Student: The target is a three-helix bundle dimerization domain-containing protein from unclassified Diaminobutyricimonas, possibly just one domain of it.

Target: MNFDEEQVAVEHSIDRLAERFPTVARDRIAALVHQAHDEFAGRPVRDFIPVLVEHLVRDRLNADENAPATLIGVEPTDHG

Starting nanobody: EVQLVESGGGLVQAGGSLRLSCVASGITISTNIIAWYRQPPGNERDWVATIYRNIELYADSVKGRFTVSRDNAKNTLYLQMNSLEPEDTATYYCWDYNNAIWGQGTLVTVSS

The two are predicted to dock like this:
Amino acid sequence: MNFDEEQVAVEHSIDRLAERFPTVARDRIAALVHQAHDEFAGRPVRDFIPVLVEHLVRDRLNADENAPATLIGVEPTDHG
Amino acid sequence: EVQLVESGGGLVQAGGSLRLSCVASGITISTNIIAWYRQPPGNERDWVATIYRNIELYADSVKGRFTVSRDNAKNTLYLQMNSLEPEDTATYYCWDYNNAIWGQGTLVTVSS
């Protein structure tokens, strides 16, 4: 996977997470994704990295939702 | 010395099962990001599965058929391969992301 393909995969991860967590600001999701992704900089063999990053951020967001953290500005439509 | 050694490959009929092992020495795999890759004859290495803590990730081509797992007491990673297809024929490698180390590979041949 080259740099451009990896960046596209990361952006797609942000999109998927924003759809899954509509009550979380997209800027916060993007920040979490970029932060997690930066932890994996500097290594070869990276095909799984965007998939792992998305999973790590999803787990964090699920944990926040279960520990009723206040979510800013978005109606929780996923309760239906 | 950091080393990964794969084993368990062999010849198997389509529809059959194999379990591969990756034994680590010189590192502790329980905290590392460890992956399985495979290299079909004449092709590049393809990602198969990754395990990290309680997270298991799979390539779409193997989801539902392959399971990755870990035995921390034996410092060993496993790949359980079920419902094998001829397209699964490859040399299978384990990869330790944290140390950037490959194993030597173990050959799996799936006959029709």
């Amino acid at each position: 996977m080259n740099f451009d393909e990896e960046q596209v995969a990361v952006e797609h991860s942000i999109d998927r997470l924003a759809e899954r967590f509509p009550t979380v600001a997209r800027d916060r999701i993007a920040a979490l994704v970029h932060q997690a992704h930066d932890e994996f900089a500097g290594r070869p063999v990276r095909d799984f990295i965007p998939v792992l990053v998305e999973h790590l951020v999803r787990d964090r967001l699920n944990a926040d939702e279960n520990a009723p953290a206040t979510l800013i500005g978005v109606e929780p439509t996923d309760h239906g | 010395e950091v080393q990964l050694v794969e084993s368990g490959g062999g010849l198997v009929q389509a529809g059959g099962s194999l379990r591969l092992s990756c034994v680590a020495s010189g590192i502790t795999i329980s905290t590392n990001i460890i992956a399985w890759y495979r290299q079909p004859p004449g092709n590049e290495r393809d990602w198969v599965a990754t395990i990290y803590r309680n997270i298991e990730l799979y390539a779409d081509s193997v989801k539902g058929r392959f399971t990755v797992s870990r035995d921390n007491a034996k410092n060993t990673l496993y790949l359980q391969m079920n419902s094998l297809e001829p397209e699964d024929t490859a040399t299978y490698y384990c990869w330790d992301y944290n140390n950037a180390i490959w194993g030597q590979g173990t050959l799996v041949t799936v006959s029709s």

Tutor: All the structures and binding effects here are computed, and none is measured.

Student: Numbering each chain sequentially, what does Y52L/N98Y do to the nanobody?

Tutor: It is predicted to bind worse. Leucine at CDR2 position 52 still touches target L52, and the backbone of CDR3 position 98 keeps its hydrogen bond to target R43. These unchanged contacts leave the decline unexplained.

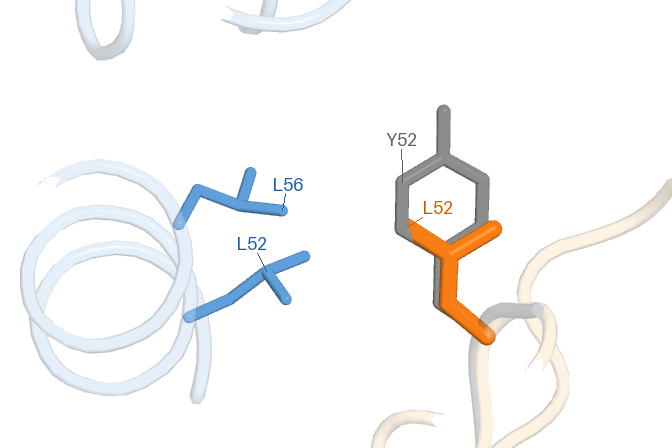
Binder Y52L near target L52 and L56, with the old side chain gray, the new one orange and target residues blue. Dashes in these pictures mark polar contacts in a single prediction; some don't hold up in repeat predictions, and the text doesn't count them.

Student: What about T50I/W95Q?

Tutor: The modelled interaction gets weaker. Isoleucine in CDR2 meets target F48 as threonine does, but CDR3 glutamine only grazes target V45, where tryptophan covers both P44 and V45. The binder shifts, gaining some contacts while its I33 and A35 leave F48 and its Y37 leaves V45. Losing the broad ring is a plausible cause, though T50I may contribute.

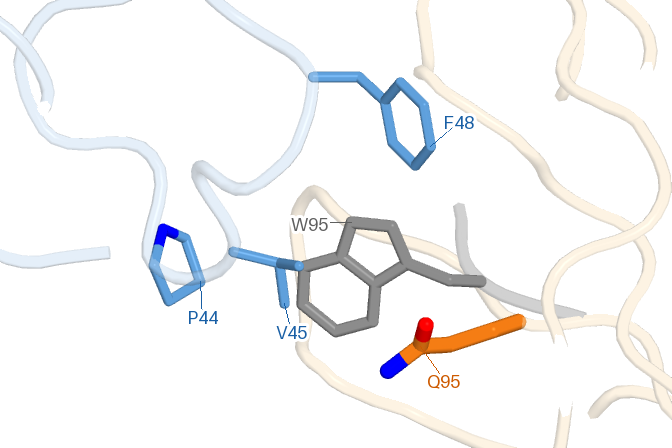
Binder W95Q with target P44, V45 and F48.

Student: And Y52E/I55V?

Tutor: Predicted affinity decreases sharply, and no reliable binding arrangement emerges. In the starting design, these CDR2 residues lie against a target helix, Y52 on L52 and I55 on L52, H55 and L56. Adding a charge and shortening a side chain may both suit that largely nonpolar surface poorly.

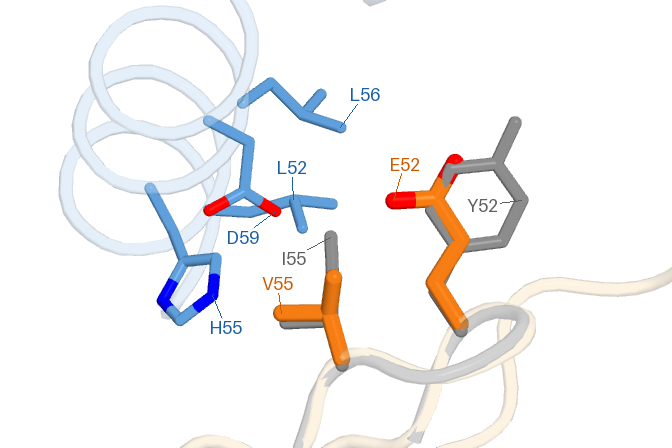
Binder Y52E/I55V overlaid on the earlier pose, with target L52, H55, L56 and D59.

Student: How does A35V/W95M fare?

Tutor: It ranks far worse, with its placement uncertain. The binder's A35, in CDR1, originally touches target F48, and valine may crowd that spot. Methionine is nonpolar but lacks the flat face that W95 offers target P44 and V45. Either could be responsible.

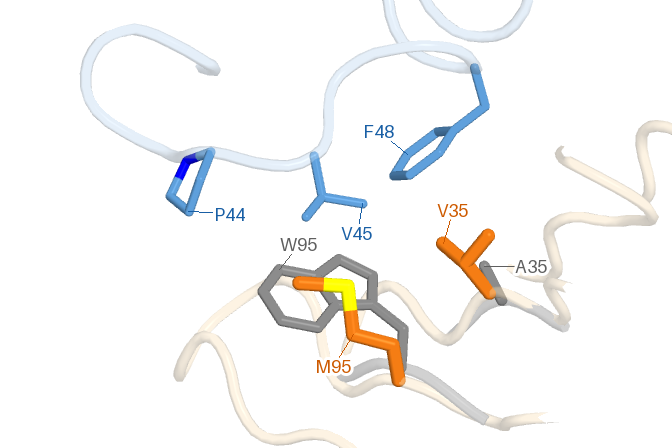
Binder A35V/W95M superimposed on the earlier pose, beside target P44, V45 and F48.

Student: What happens with L57V alone?

Tutor: The calculation disfavors it. The shorter CDR2 side chain keeps target V51 and H55 but no longer reaches L52. Binder W47 gains target D47, while binder A35 and Y37 lose target F48 and binder W95 loses target P44. In this setting, the shortening seems to loosen packing well beyond its own site.

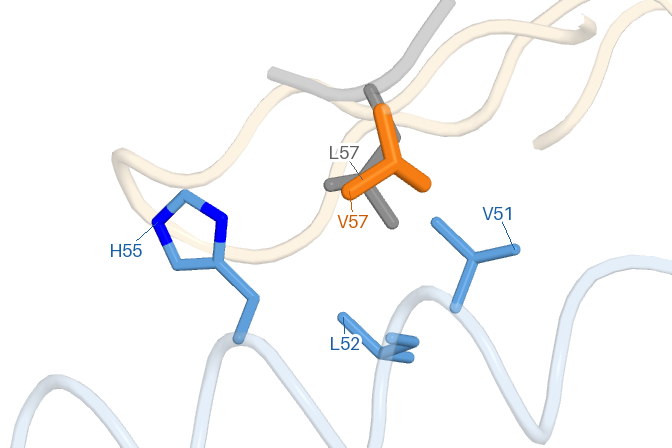
Binder L57V against target V51, L52 and H55.

Student: What does Y52A/Y97R give?

Tutor: A much weaker modelled interaction, without a dependable pose. Alanine removes the ring that rests on target L52. In CDR3, Y97 hydrogen-bonds to the backbone of target F40 and touches F40, R43, F48 and I49. Arginine there would put a positive charge near target R43, so repulsion may compound the lost packing.

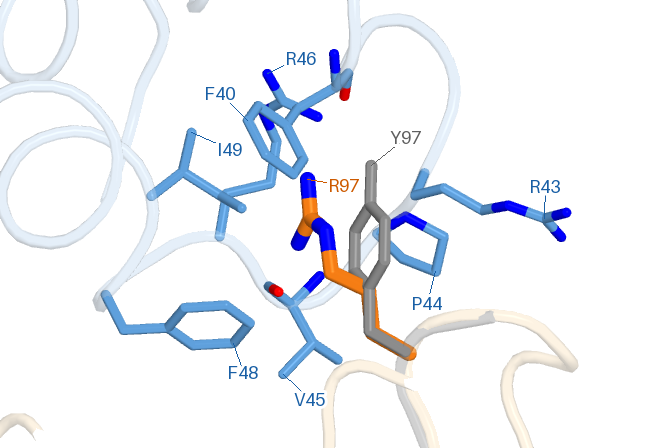
Binder Y97R placed on the earlier pose, among target F40, R43, P44, V45, R46, F48 and I49.

Student: And I55L/Y97D?

Tutor: This mutant is predicted to bind better and becomes the best design so far. Binder D97 forms a salt bridge with target R43 and still touches F48, though tyrosine's contacts with F40 and I49 go. Binder L55 keeps target H55 and L56 but drops L52. Binder A35 also leaves target F48, and binder N98 loses its backbone hydrogen bond to R43. The charge pair may outweigh these losses, but its effect is not separated from that of I55L.

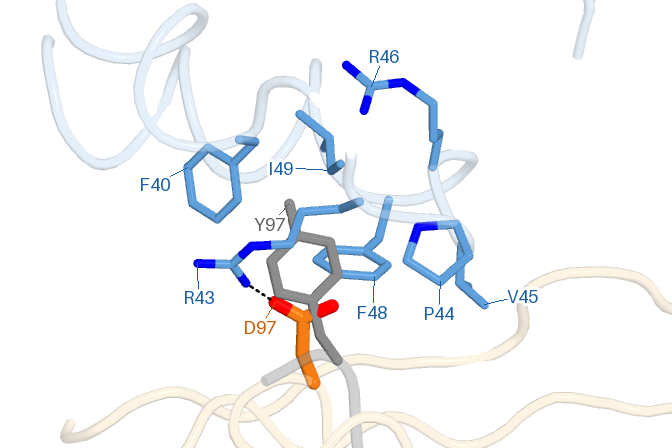
Binder Y97D amid target F40, R43, P44, V45, R46, F48 and I49.

Student: With those mutations carried forward, what does I33Y do?

Tutor: Predicted affinity falls steeply, and the binder has no trustworthy placement. Its I33, in CDR1, sits among target F40, F48 and L52. Tyrosine is probably too bulky for this nonpolar space, and its hydroxyl may lack a partner.

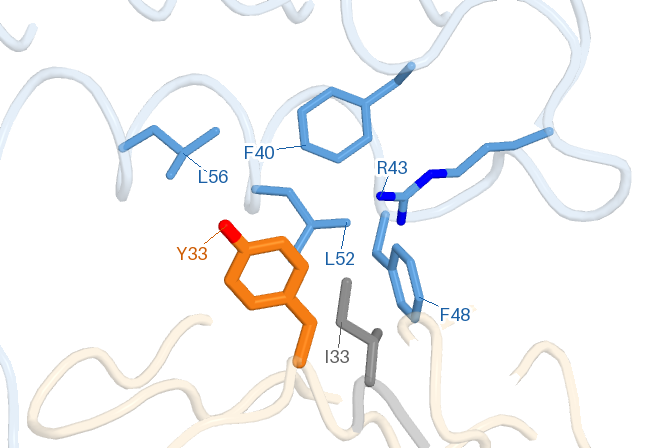
Binder I33Y with target F40, R43, F48, L52 and L56.

Student: How about Y52R/L55S?

Tutor: It is strongly disfavored by the calculation, and the pose is unresolved. In the best design so far, binder Y52 covers target L52 and L56, while binder L55 meets target H55 and L56. A charged residue and a small polar one would likely cover those leucines poorly.

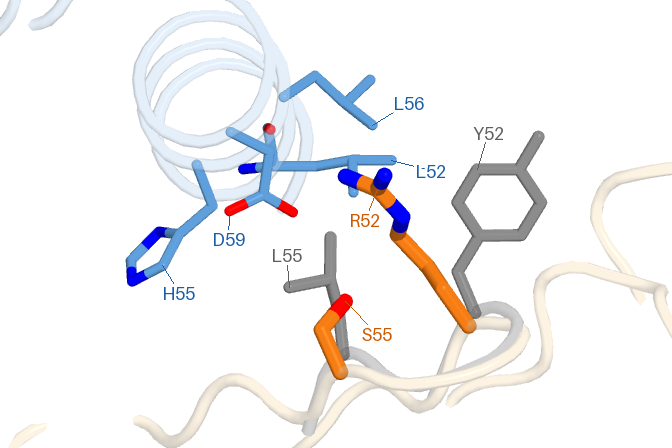
Binder Y52R/L55S laid over the earlier pose, near target L52, H55, L56 and D59.

Student: What is the result for Y52K/D97V?

Tutor: It ranks much worse and yields no convincing complex. Lysine replaces the ring over target L52 and L56 with a flexible, charged chain, and valine cannot form the salt bridge to target R43. Both are plausible costs.

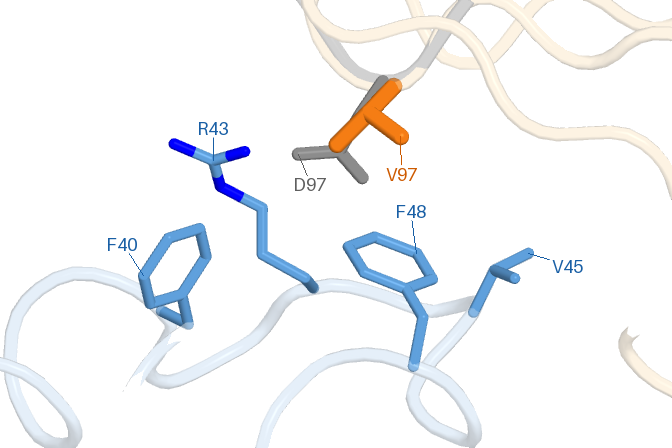
Binder D97V overlaid on the earlier pose, with target F40, R43, V45 and F48.

Student: And Y52W/L55S?

Tutor: The modelled interaction weakens. Tryptophan keeps target L52 and L56. Serine hydrogen-bonds to target H55 but loses L56, and binder I33 slips off target L52, so the new bond may not repay the lost packing. Still, this mutant keeps a defined pose, unlike Y52R/L55S, suggesting that position 52 tolerates an aromatic ring better than a positive charge.

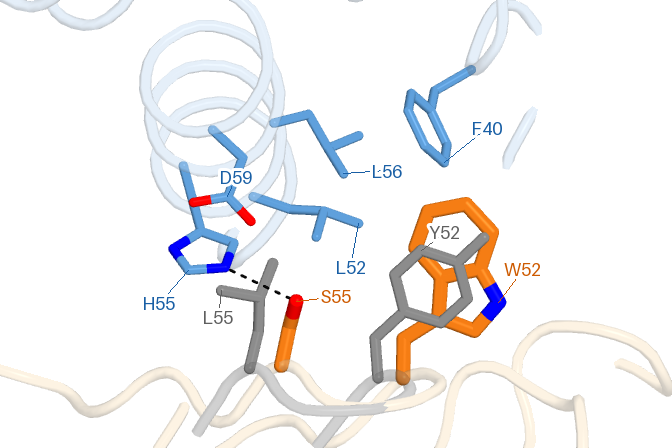
Binder Y52W/L55S beside target F40, L52, H55, L56 and D59.

Student: What about Y52W/W95H?

Tutor: It is predicted to bind far worse, with no settled arrangement. Histidine offers target P44 and V45 a smaller, more polar ring than tryptophan. Since Y52W can reach the target's leucines in the previous mutant, suspicion falls on W95H, though neither mutation is tested alone.

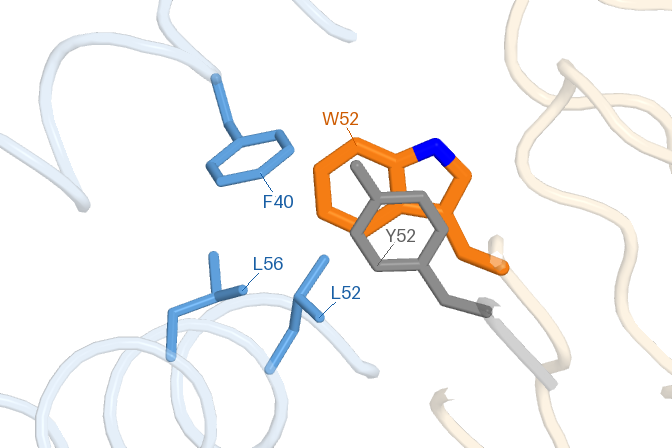
Binder Y52W near target F40, L52 and L56.

Student: What does L57W do?

Tutor: Predicted affinity drops greatly, and the docking is uncertain. Binder L57 fits against target V51, L52 and H55, where there is probably too little room for tryptophan's rigid double ring.

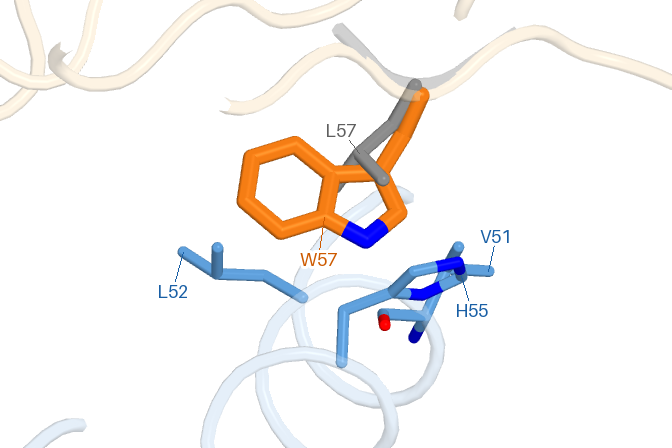
Binder L57W superimposed on the earlier pose, against target V51, L52 and H55.

Student: How does I33V/L57V compare?

Tutor: The calculation favors it, making it the best design so far. Binder V33 keeps target F40, F48 and L52, and binder V57 keeps target V51, L52 and H55, so the contacts do not explain the gain. L57V alone loses target L52 and ranks worse in the starting design, but here it accompanies I33V, I55L and Y97D. Its effect may depend on those neighbors, or I33V may supply the benefit.

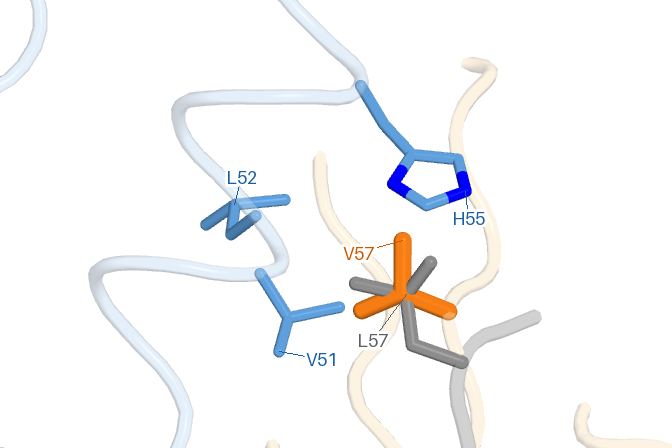
Binder L57V with target V51, L52 and H55.

Student: Building on that design, what about A100W?

Tutor: Predicted affinity increases, and this is now the best design so far. Alanine at this CDR3 position has no consistent contact with the target, whereas tryptophan lies against the target loop at G42, R43 and P44. As the only mutation, it earns the credit, probably because its broad ring covers additional surface.

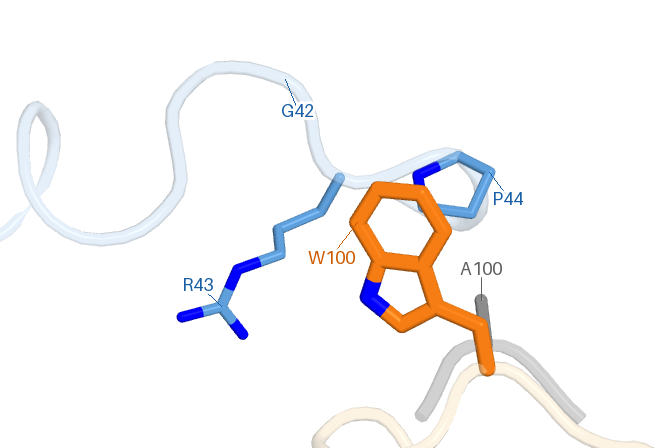
Binder A100W beside target G42, R43 and P44.

Student: And L55R/W100F?

Tutor: That mutant ranks far worse and lacks a credible pose. Binder L55, which by now touches target L52, H55 and L56, gives way to a charged residue over a mostly nonpolar patch. Phenylalanine offers target G42, R43 and P44 less surface than tryptophan. The blame cannot be divided between them.

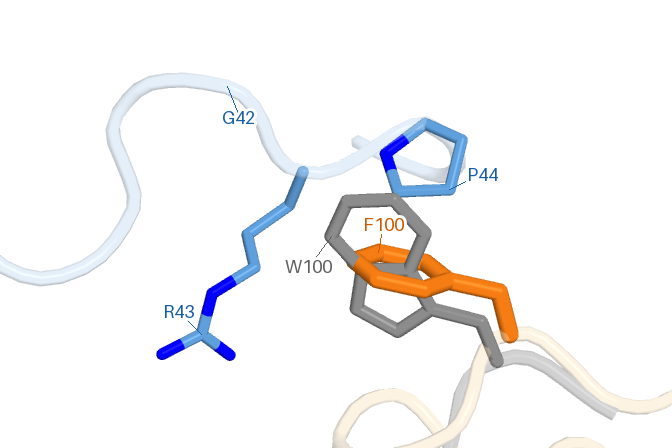
Binder W100F placed on the earlier pose, near target G42, R43 and P44.

Student: Which design is best overall?

Tutor: The one carrying I33V/I55L/L57V/Y97D/A100W. It is predicted to bind far better than the start, with a confidently modelled interface.

Its sequence: EVQLVESGGGLVQAGGSLRLSCVASGITISTNVIAWYRQPPGNERDWVATIYRNLEVYADSVKGRFTVSRDNAKNTLYLQMNSLEPEDTATYYCWDDNNWIWGQGTLVTVSS

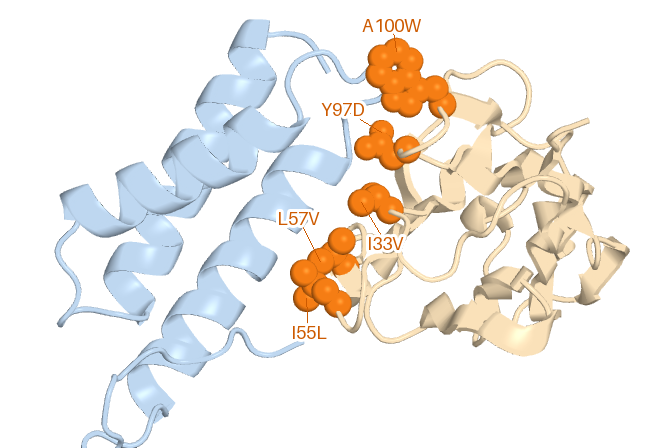
The whole final complex, with the target pale blue, the binder pale orange and side chains that differ from the start as orange spheres.

Student: So what does this target want from a binder?

Tutor: The predictions favor close nonpolar packing on its helical surface. Binder V33, W47 and T50 meet target F48, while binder Y52, L55 and V57 together cover target V51, L52, H55 and L56. Positions 33 and 57 suit compact aliphatic side chains, with valine favored when both carry it. Tyrosine at 52 and leucine at 55 are the choices to keep.

Along the target's loop, the predictions favor broad rings and a complementary charge: binder W95 on P44 and V45, W100 on G42, R43 and P44, and D97 paired with R43. Framework residues Y37 and W102 also touch target V45.

The clearest thing to avoid is a bulky aromatic at binder position 33 or 57. Mutants with a charge at 52 or 55, arginine or valine at 97, or a replacement for either CDR3 tryptophan also rank worse, though that evidence comes from paired mutations and is less certain.